Mutating a minibinder against poly(3-hydroxyalkanoate) depolymerase

The target was poly(3-hydroxyalkanoate) depolymerase: MIRELPVIKCLVFMTTTEIFRLLVINLSEIIPYAGDKEIDRSDMLSPLGADSIGRAILIEKTLEDLHLNVPRPEFHSATNLGELADLFYERYTATHTITVT

The starting binder was: SMMKTKEEWLERLKRVARELREKGFDDLKDIVGHVFYLLFRGILTEQDVEDWLEYLRGKLASDDPSMTEEYRENIRGIIELYERLLEDMRRRRQ

Folding the sequences together gives this model.
């Protein structure tokens, strides 16, 4: 009989780059973009059309995707997508155990 | 004082966020907008409100010289608003 492995082994390998890509996907679902605009880490949340509602949707959807239950004010200081990705990475790694096998 | 309904709270939060935007306090507008969104979606918890109160009270207690008195007064206003919201949420839990 195969024993179940802890889910923790499978869930802990999100990198900051993967979290950034997730943020870009979630942002793209909230606001339309011109077809040739590239989104990078330095893009300001304000100029991307993320008003208060859009910003809240982005944060809550990303929390849901990463299965995070952390105080929302921890994300308030982010002014660009890179900073937001870094904050999510910090909380993601602090919340999830990294297991080396 | 009288307990507000969910719809009355949504209108109050929307008006406060608009006023903060018009004053140029975009960061405070974003705080109020986030709680409005959670309430609108029916997922706002008492812990969410308590977490924002801790943040706002901490910010008010700081010695940040860049904060104007007008900015501090608006933080106090949001704290009072959220204290009433939390009180109403606790009563509704009964």
């Amino acid at each position: 009989m195969i024993r179940e492995l802890p889910v923790i082994k499978c869930l802990v390998f999100m990198t900051t780059t993967e979290i950034f890509r997730l943020l870009v996907i979630n942002l793209s679902e909230i606001i339309p973009y011109a077809g040739d605009k590239e989104i990078d880490r330095s893009d300001m949340l304000s100029p991307l059309g993320a008003d208060s509602i859009g910003r809240a949707i982005l944060i809550e959807k990303t929390l849901e995707d990463l299965h995070l239950n952390v105080p929302r004010p921890e994300f308030h200081s982010a002014t660009n997508l890179g900073e937001l990705a870094d904050l999510f990475y910090e909380r993601y790694t602090a919340t999830h155990t990294i297991t080396v096998t | 004082s009288m307990m507000k309904t969910k719809e009355e709270w949504l209108e109050r939060l929307k008006r406060v966020a608009r006023e903060l935007r018009e004053k140029g306090f975009d960061d405070l507008k974003d705080i109020v907008g986030h709680v409005f969104y959670l309430l609108f979606r029916g997922i706002l918890t008492e812990q969410d409100v308590e977490d924002w109160l801790e943040y706002l009270r901490g910010k008010l207690a700081s010695d940040d010289p860049s904060m104007t008195e007008e900015y501090r007064e608006n933080i106090r206003g949001i704290i009072e608003l959220y204290e009433r919201l939390l009180e109403d949420m606790r009563r509704r839990r009964q």

All structures and effects on binding described here came from a prediction model, and none was measured in a laboratory.

The first mutant made D27N, I31V and Y55A in the starting binder, which served as the reference. Binder D27 had a backbone hydrogen bond with target H76, I31 rested against that histidine, and Y55 lay against target P73 and H76. The predicted effect was much weaker binding. The mutant could not be placed reliably on the target. Trimming two side chains around H76 may have cost packing, but the three mutations could not be judged separately.

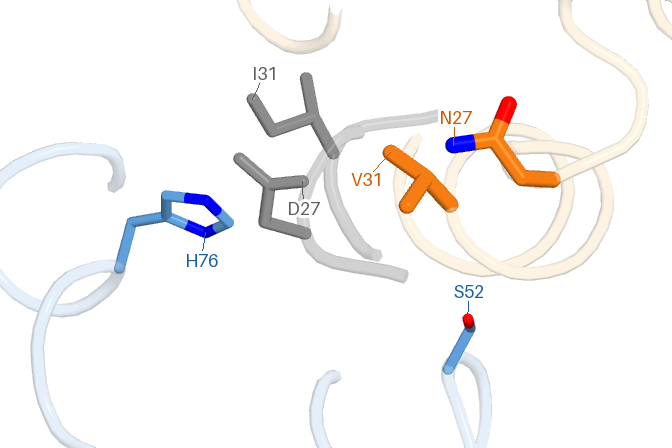
Binder I31V and D27N overlaid on the reference pose near target S52 and H76, with old side chains gray, new ones orange and target residues blue. Each close-up shows one of several predicted models, with close polar atoms joined by dashes; some don't hold up in repeat predictions, and the text doesn't count them.

Next came D30K, Y37H and D48N. Binder D30 had hydrogen-bonded to target S52 and leaned on R55, Y37 had covered target A56, I57 and E60, and D48 had grazed target R72. The result was a large predicted affinity loss, with no dependable bound structure. A lysine beside target R55 could have been repelled, and histidine offered less surface than tyrosine, though neither change was isolated.

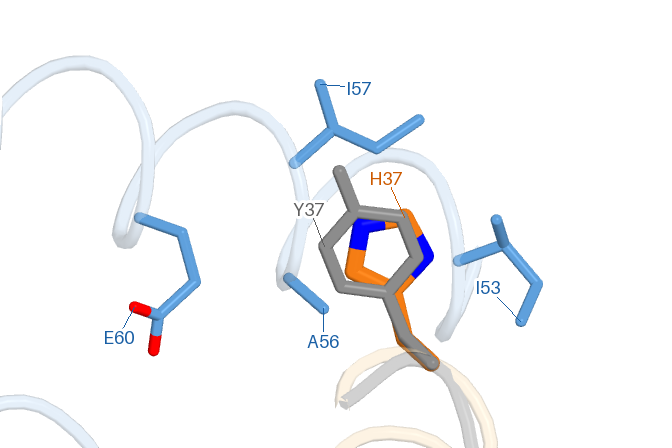
Binder Y37H overlaid on the reference pose, with target I53, A56, I57 and E60.

L38A shortened a leucine in the binder's second helix that had sat against target E60. The modelled complex bound far less tightly than the reference, and its geometry was uncertain. Alanine suits helices, so lost side-chain packing seemed a likelier cause than a damaged helix.

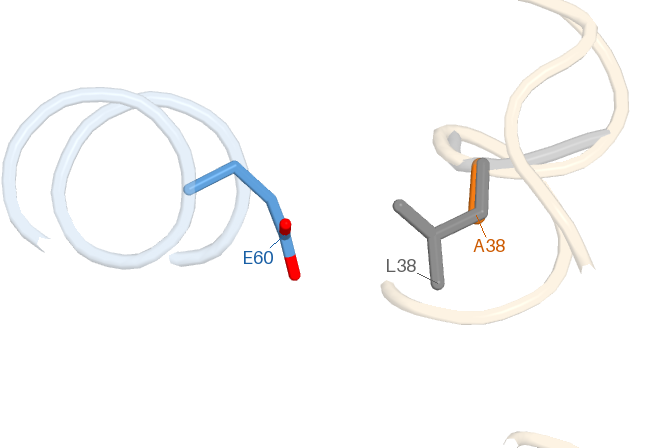
Binder L38A overlaid on the reference pose beside target E60.

D27N was then tried alone, putting an amide on the second-helix residue that had the backbone hydrogen bond with target H76. Predicted binding strength was far lower than for the reference, and no trustworthy pose emerged. Asparagine can make the same backbone bond, so that contact did not explain the result. The negative charge may have mattered.

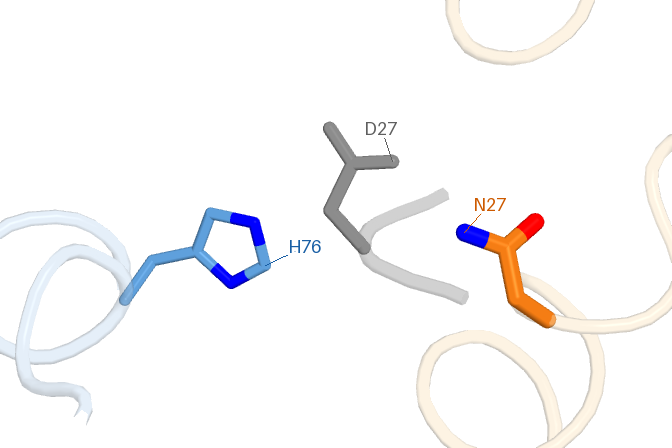
Binder D27N superimposed on the reference pose next to target H76.

Another mutant combined H34Y, F36I and D51M. Binder H34 had touched target A56, I59 and R72 and hydrogen-bonded to E60. Binder F36 had met target I53, and binder D51 had rested on target P71 and P73. Binding was expected to become much weaker, and the new contacts could not be read with confidence. Tyrosine might have crowded position 34, but either of the other mutations could have been responsible.

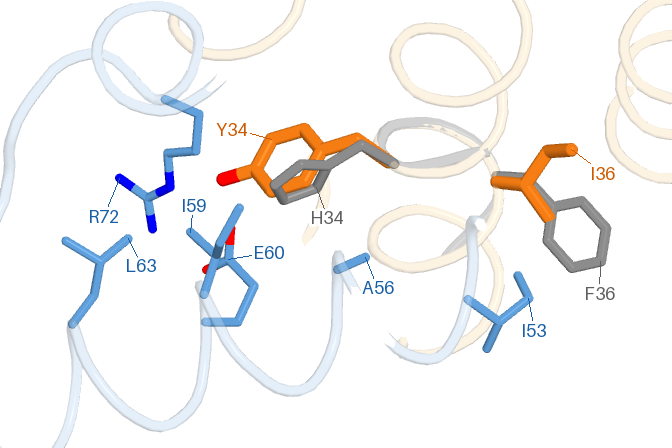
Binder H34Y and F36I overlaid on the reference pose, with target I53, A56, I59, E60, L63 and R72.

F36P, Y37T and D48E changed the two binder rings lying across target I53, A56, I57 and E60, plus the aspartate at the edge of target R72. Predicted affinity fell steeply, leaving no clear docking arrangement. Proline tends to disrupt a helix and threonine lacks the reach of tyrosine, so both were plausible contributors.

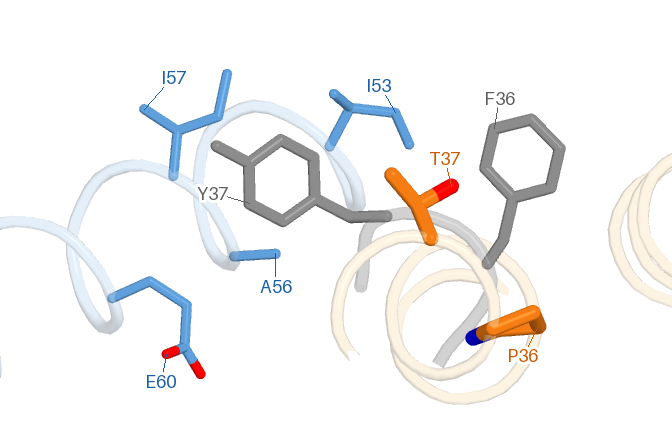
Binder Y37T and F36P overlaid on the reference pose, facing target I53, A56, I57 and E60.

D48Q altered only that aspartate, which sat in the binder's third helix and had just brushed target R72. The complex was computed to hold together far less tightly than the reference, with no settled pose. So slight a contact hardly accounted for this, although longer-range attraction to the arginine might have been lost.

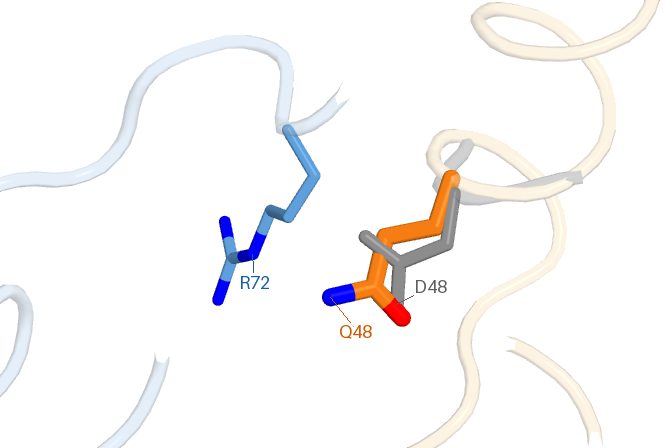
Binder D48Q superimposed on the reference pose near target R72.

K4Y, D30N and F36W came together. Binder K4 sat in a loop without lasting target contact, while D30 had engaged target S52 and R55, and F36 had touched target I53. Modelled binding strength was far below that of the reference, and the placement was unreliable. Removing a negative charge beside target R55 was one possible cause, as with D30K, but both of those mutations had come with others.

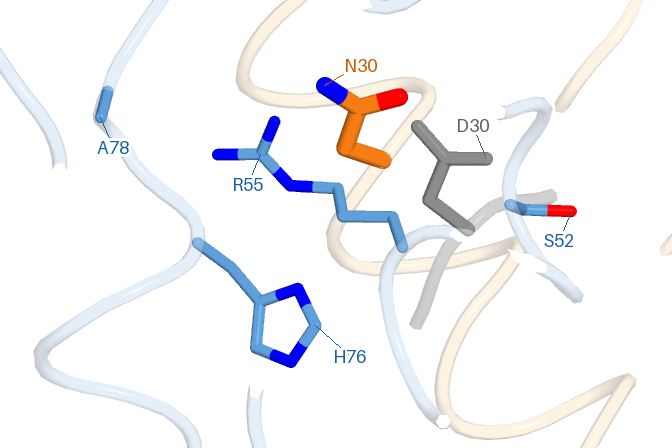
Binder D30N with target S52, R55, H76 and A78.

L38S put a small polar residue in place of the binder leucine next to target E60. The expected effect was a sharp weakening of binding, and no convincing complex was found. Together with L38A, this suggested that a short side chain could not replace the nonpolar bulk of leucine.

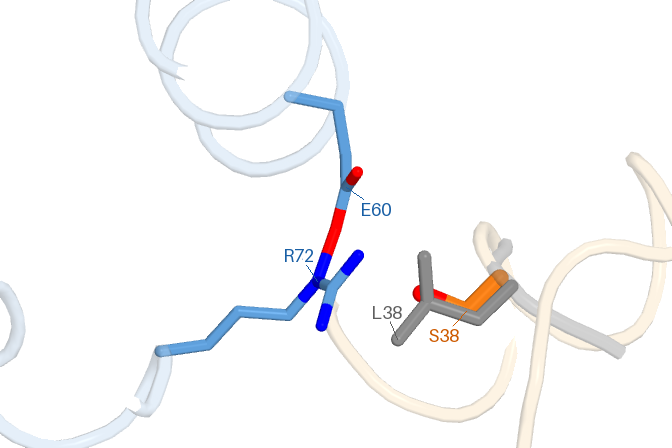
Binder L38S with target E60 and R72.

D51Y replaced the aspartate in the binder's third helix that had lain against target P71 and P73. It gave a large predicted affinity loss and no well-defined interface. Aromatic rings often stack well on proline, but here there may have been too little room, or the charge may have been useful.

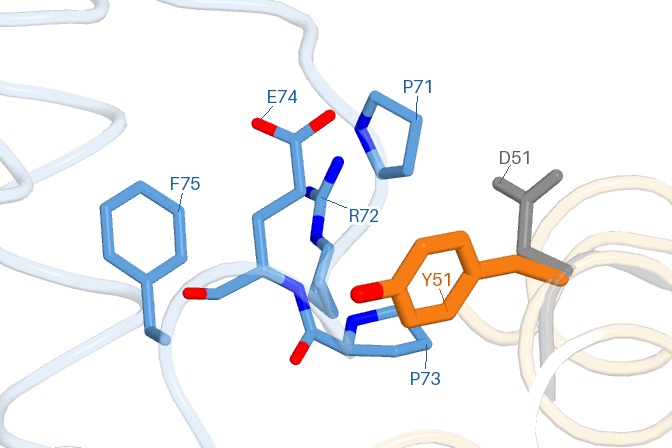
Binder D51Y overlaid on the reference pose, with target P71, R72, P73, E74 and F75.

K29E, I31V and L38Y all fell in the binder's second helix, where K29 had skimmed target S52, I31 had met target H76 and L38 had met target E60. The predicted complex was much looser than the reference, and its contacts were too uncertain to interpret. Valine may have been too short or tyrosine too large, and the charge reversal could not be assessed separately.

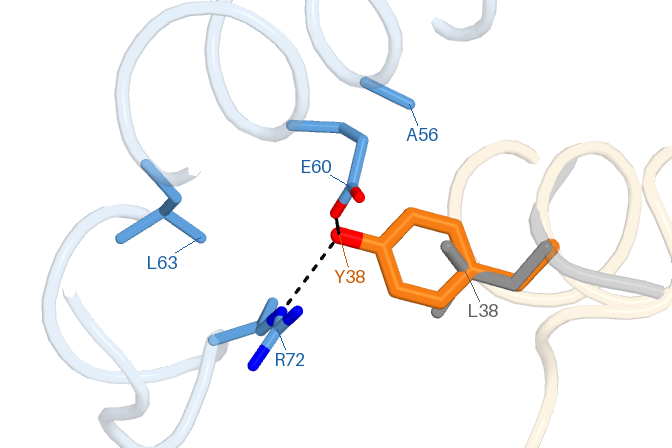
Binder L38Y with target A56, E60, L63 and R72.

H34D swapped in an acid for the second-helix histidine that had contacted target A56, I59 and R72 and hydrogen-bonded to E60. Predicted binding strength was higher than for the reference. Binder D34 gave up the other contacts but stayed against target R72 and formed a salt bridge with it. Nearby, binder L38 shifted from target E60 to R72, binder I43 picked up E60, and binder W52 lost touch with R72. Pairing the arginine with an opposite charge probably outweighed the losses. This mutant became the reference, so H34D was carried forward.

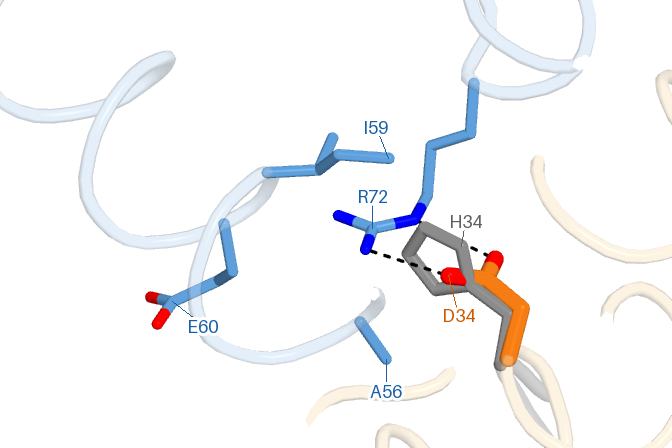
Binder H34D with target A56, I59, E60 and R72.

D27N was repeated on this new background, where binder D27 still had its backbone hydrogen bond with target H76. Binding was predicted to get much weaker, and again the binder found no reliable position. The repeat supported a role for the carboxylate, though the contacts did not reveal what it was.

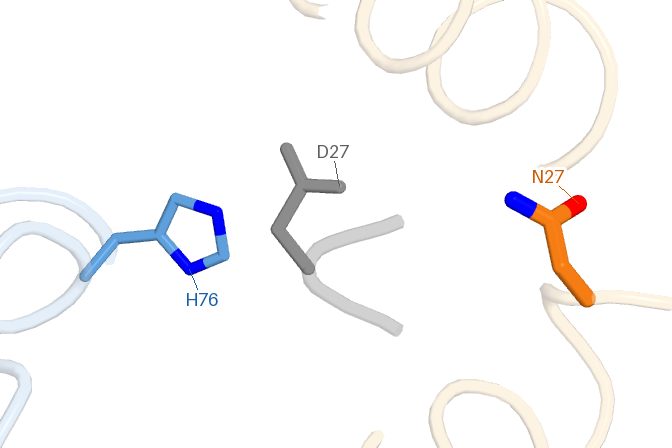
Binder D27N overlaid on the pose of the H34D reference, beside target H76.

L38W enlarged the binder leucine that now rested against target R72. Computed affinity dropped heavily, with no credible bound arrangement. Since smaller residues had also fared badly, the position seemed to need something close to the size and shape of leucine.

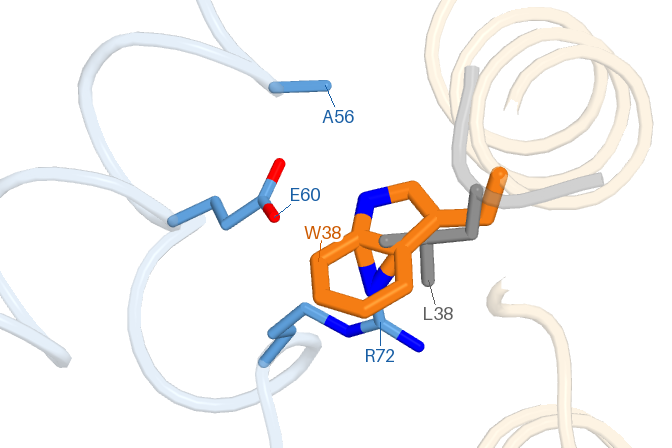
Binder L38W with target A56, E60 and R72.

The next mutant carried K29D, F36W and G58K. In the reference, binder K29 hydrogen-bonded to target S52, F36 lay on target I53, and G58 in the third helix had no consistent target contact. The modelled complex bound far more tightly than the reference. D29 kept the bond to S52, W36 stayed on I53, and K58 remained off the interface. Binder D34 gained contact with target A56 and binder W52 regained target R72, while binder D30 lost its hydrogen bond to S52 and binder Y37 lost a contact with I53.

Tryptophan may have covered I53 more fully, aspartate may have suited a surface bearing target R55, and replacing glycine may have steadied the helix. None could be credited alone, and F36W had also appeared in a mutant that fared badly. All three were carried into the new reference.

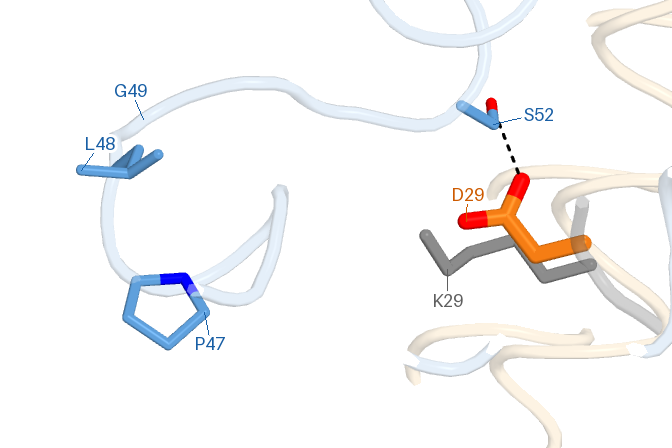
Binder K29D with target P47, L48, G49 and S52.

I31Q put a polar side chain where the binder's isoleucine had pressed against target H76. Expected binding strength was far lower than for the reference. The glutamine made only glancing contact with H76, which suggested that snug nonpolar packing against the ring had been lost.

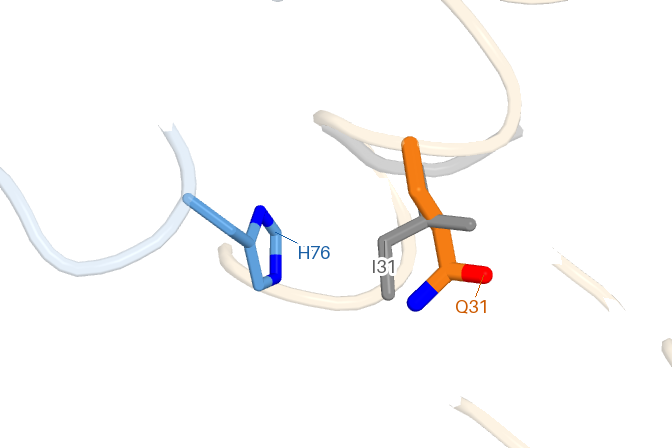
Binder I31Q with target H76.

I31L exchanged the same isoleucine, the neighbor of target H76, for its isomer. The computed effect was much weaker binding, and the complex could not be modelled with confidence. Leucine kept the size and nonpolar character but moved the branch point, so shape probably mattered too.

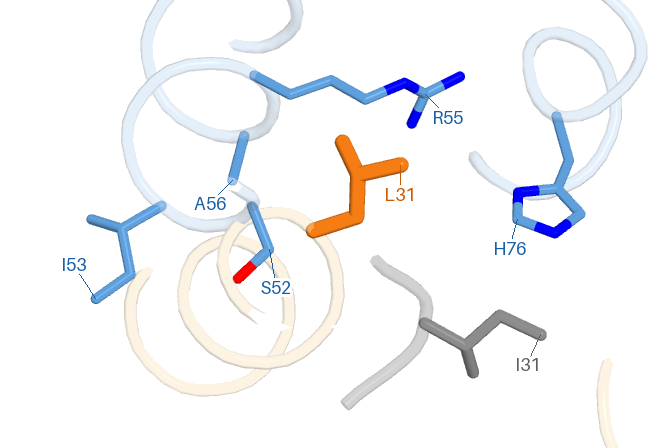
Binder I31L overlaid on the reference pose, with target S52, I53, R55, A56 and H76.

The best design overall carried K29D, H34D, F36W and G58K. It had a confidently modelled interface and was predicted to bind far better than the starting binder.

Its sequence was: SMMKTKEEWLERLKRVARELREKGFDDLDDIVGDVWYLLFRGILTEQDVEDWLEYLRKKLASDDPSMTEEYRENIRGIIELYERLLEDMRRRRQ

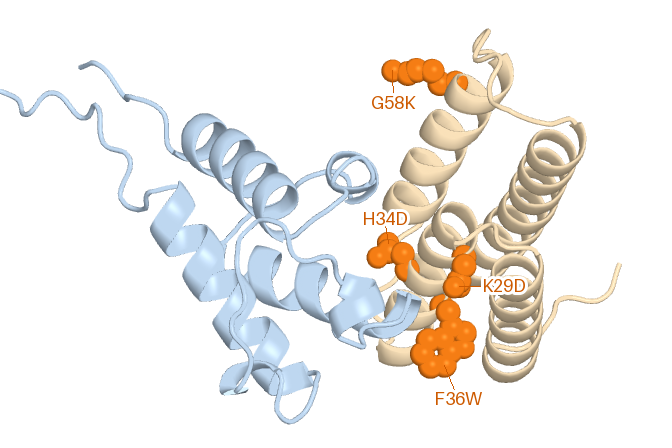
The whole final complex, with the target pale blue, the binder pale orange and side chains that differ from the start as orange spheres.

Taken together, the predictions favored acidic side chains on the binder's second helix facing the target's arginines and serine. Binder D34 formed a salt bridge with target R72, binder D30 formed one with target R55, and binder D29 hydrogen-bonded to target S52. Of these, only D34 had its predicted benefit isolated by a single mutation. Binder D27, by target H76, did not tolerate even asparagine.

The favored design also had closely fitted nonpolar and aromatic packing. Binder W36 covered target I53, Y37 spanned target A56, I57 and E60, L38 met target R72, and I43 met target E60. Binder I31, W52 and Y55 gathered around target H76, with the two rings also on target P73, while binder D51 lay against target P71 and P73. Support for the aromatic residues came only from contacts and combined mutations.

The predictions argued most directly against shrinking or enlarging binder L38, changing the shape or polarity of I31, and replacing the binder's D27, D48 or D51 with the neutral residues tried.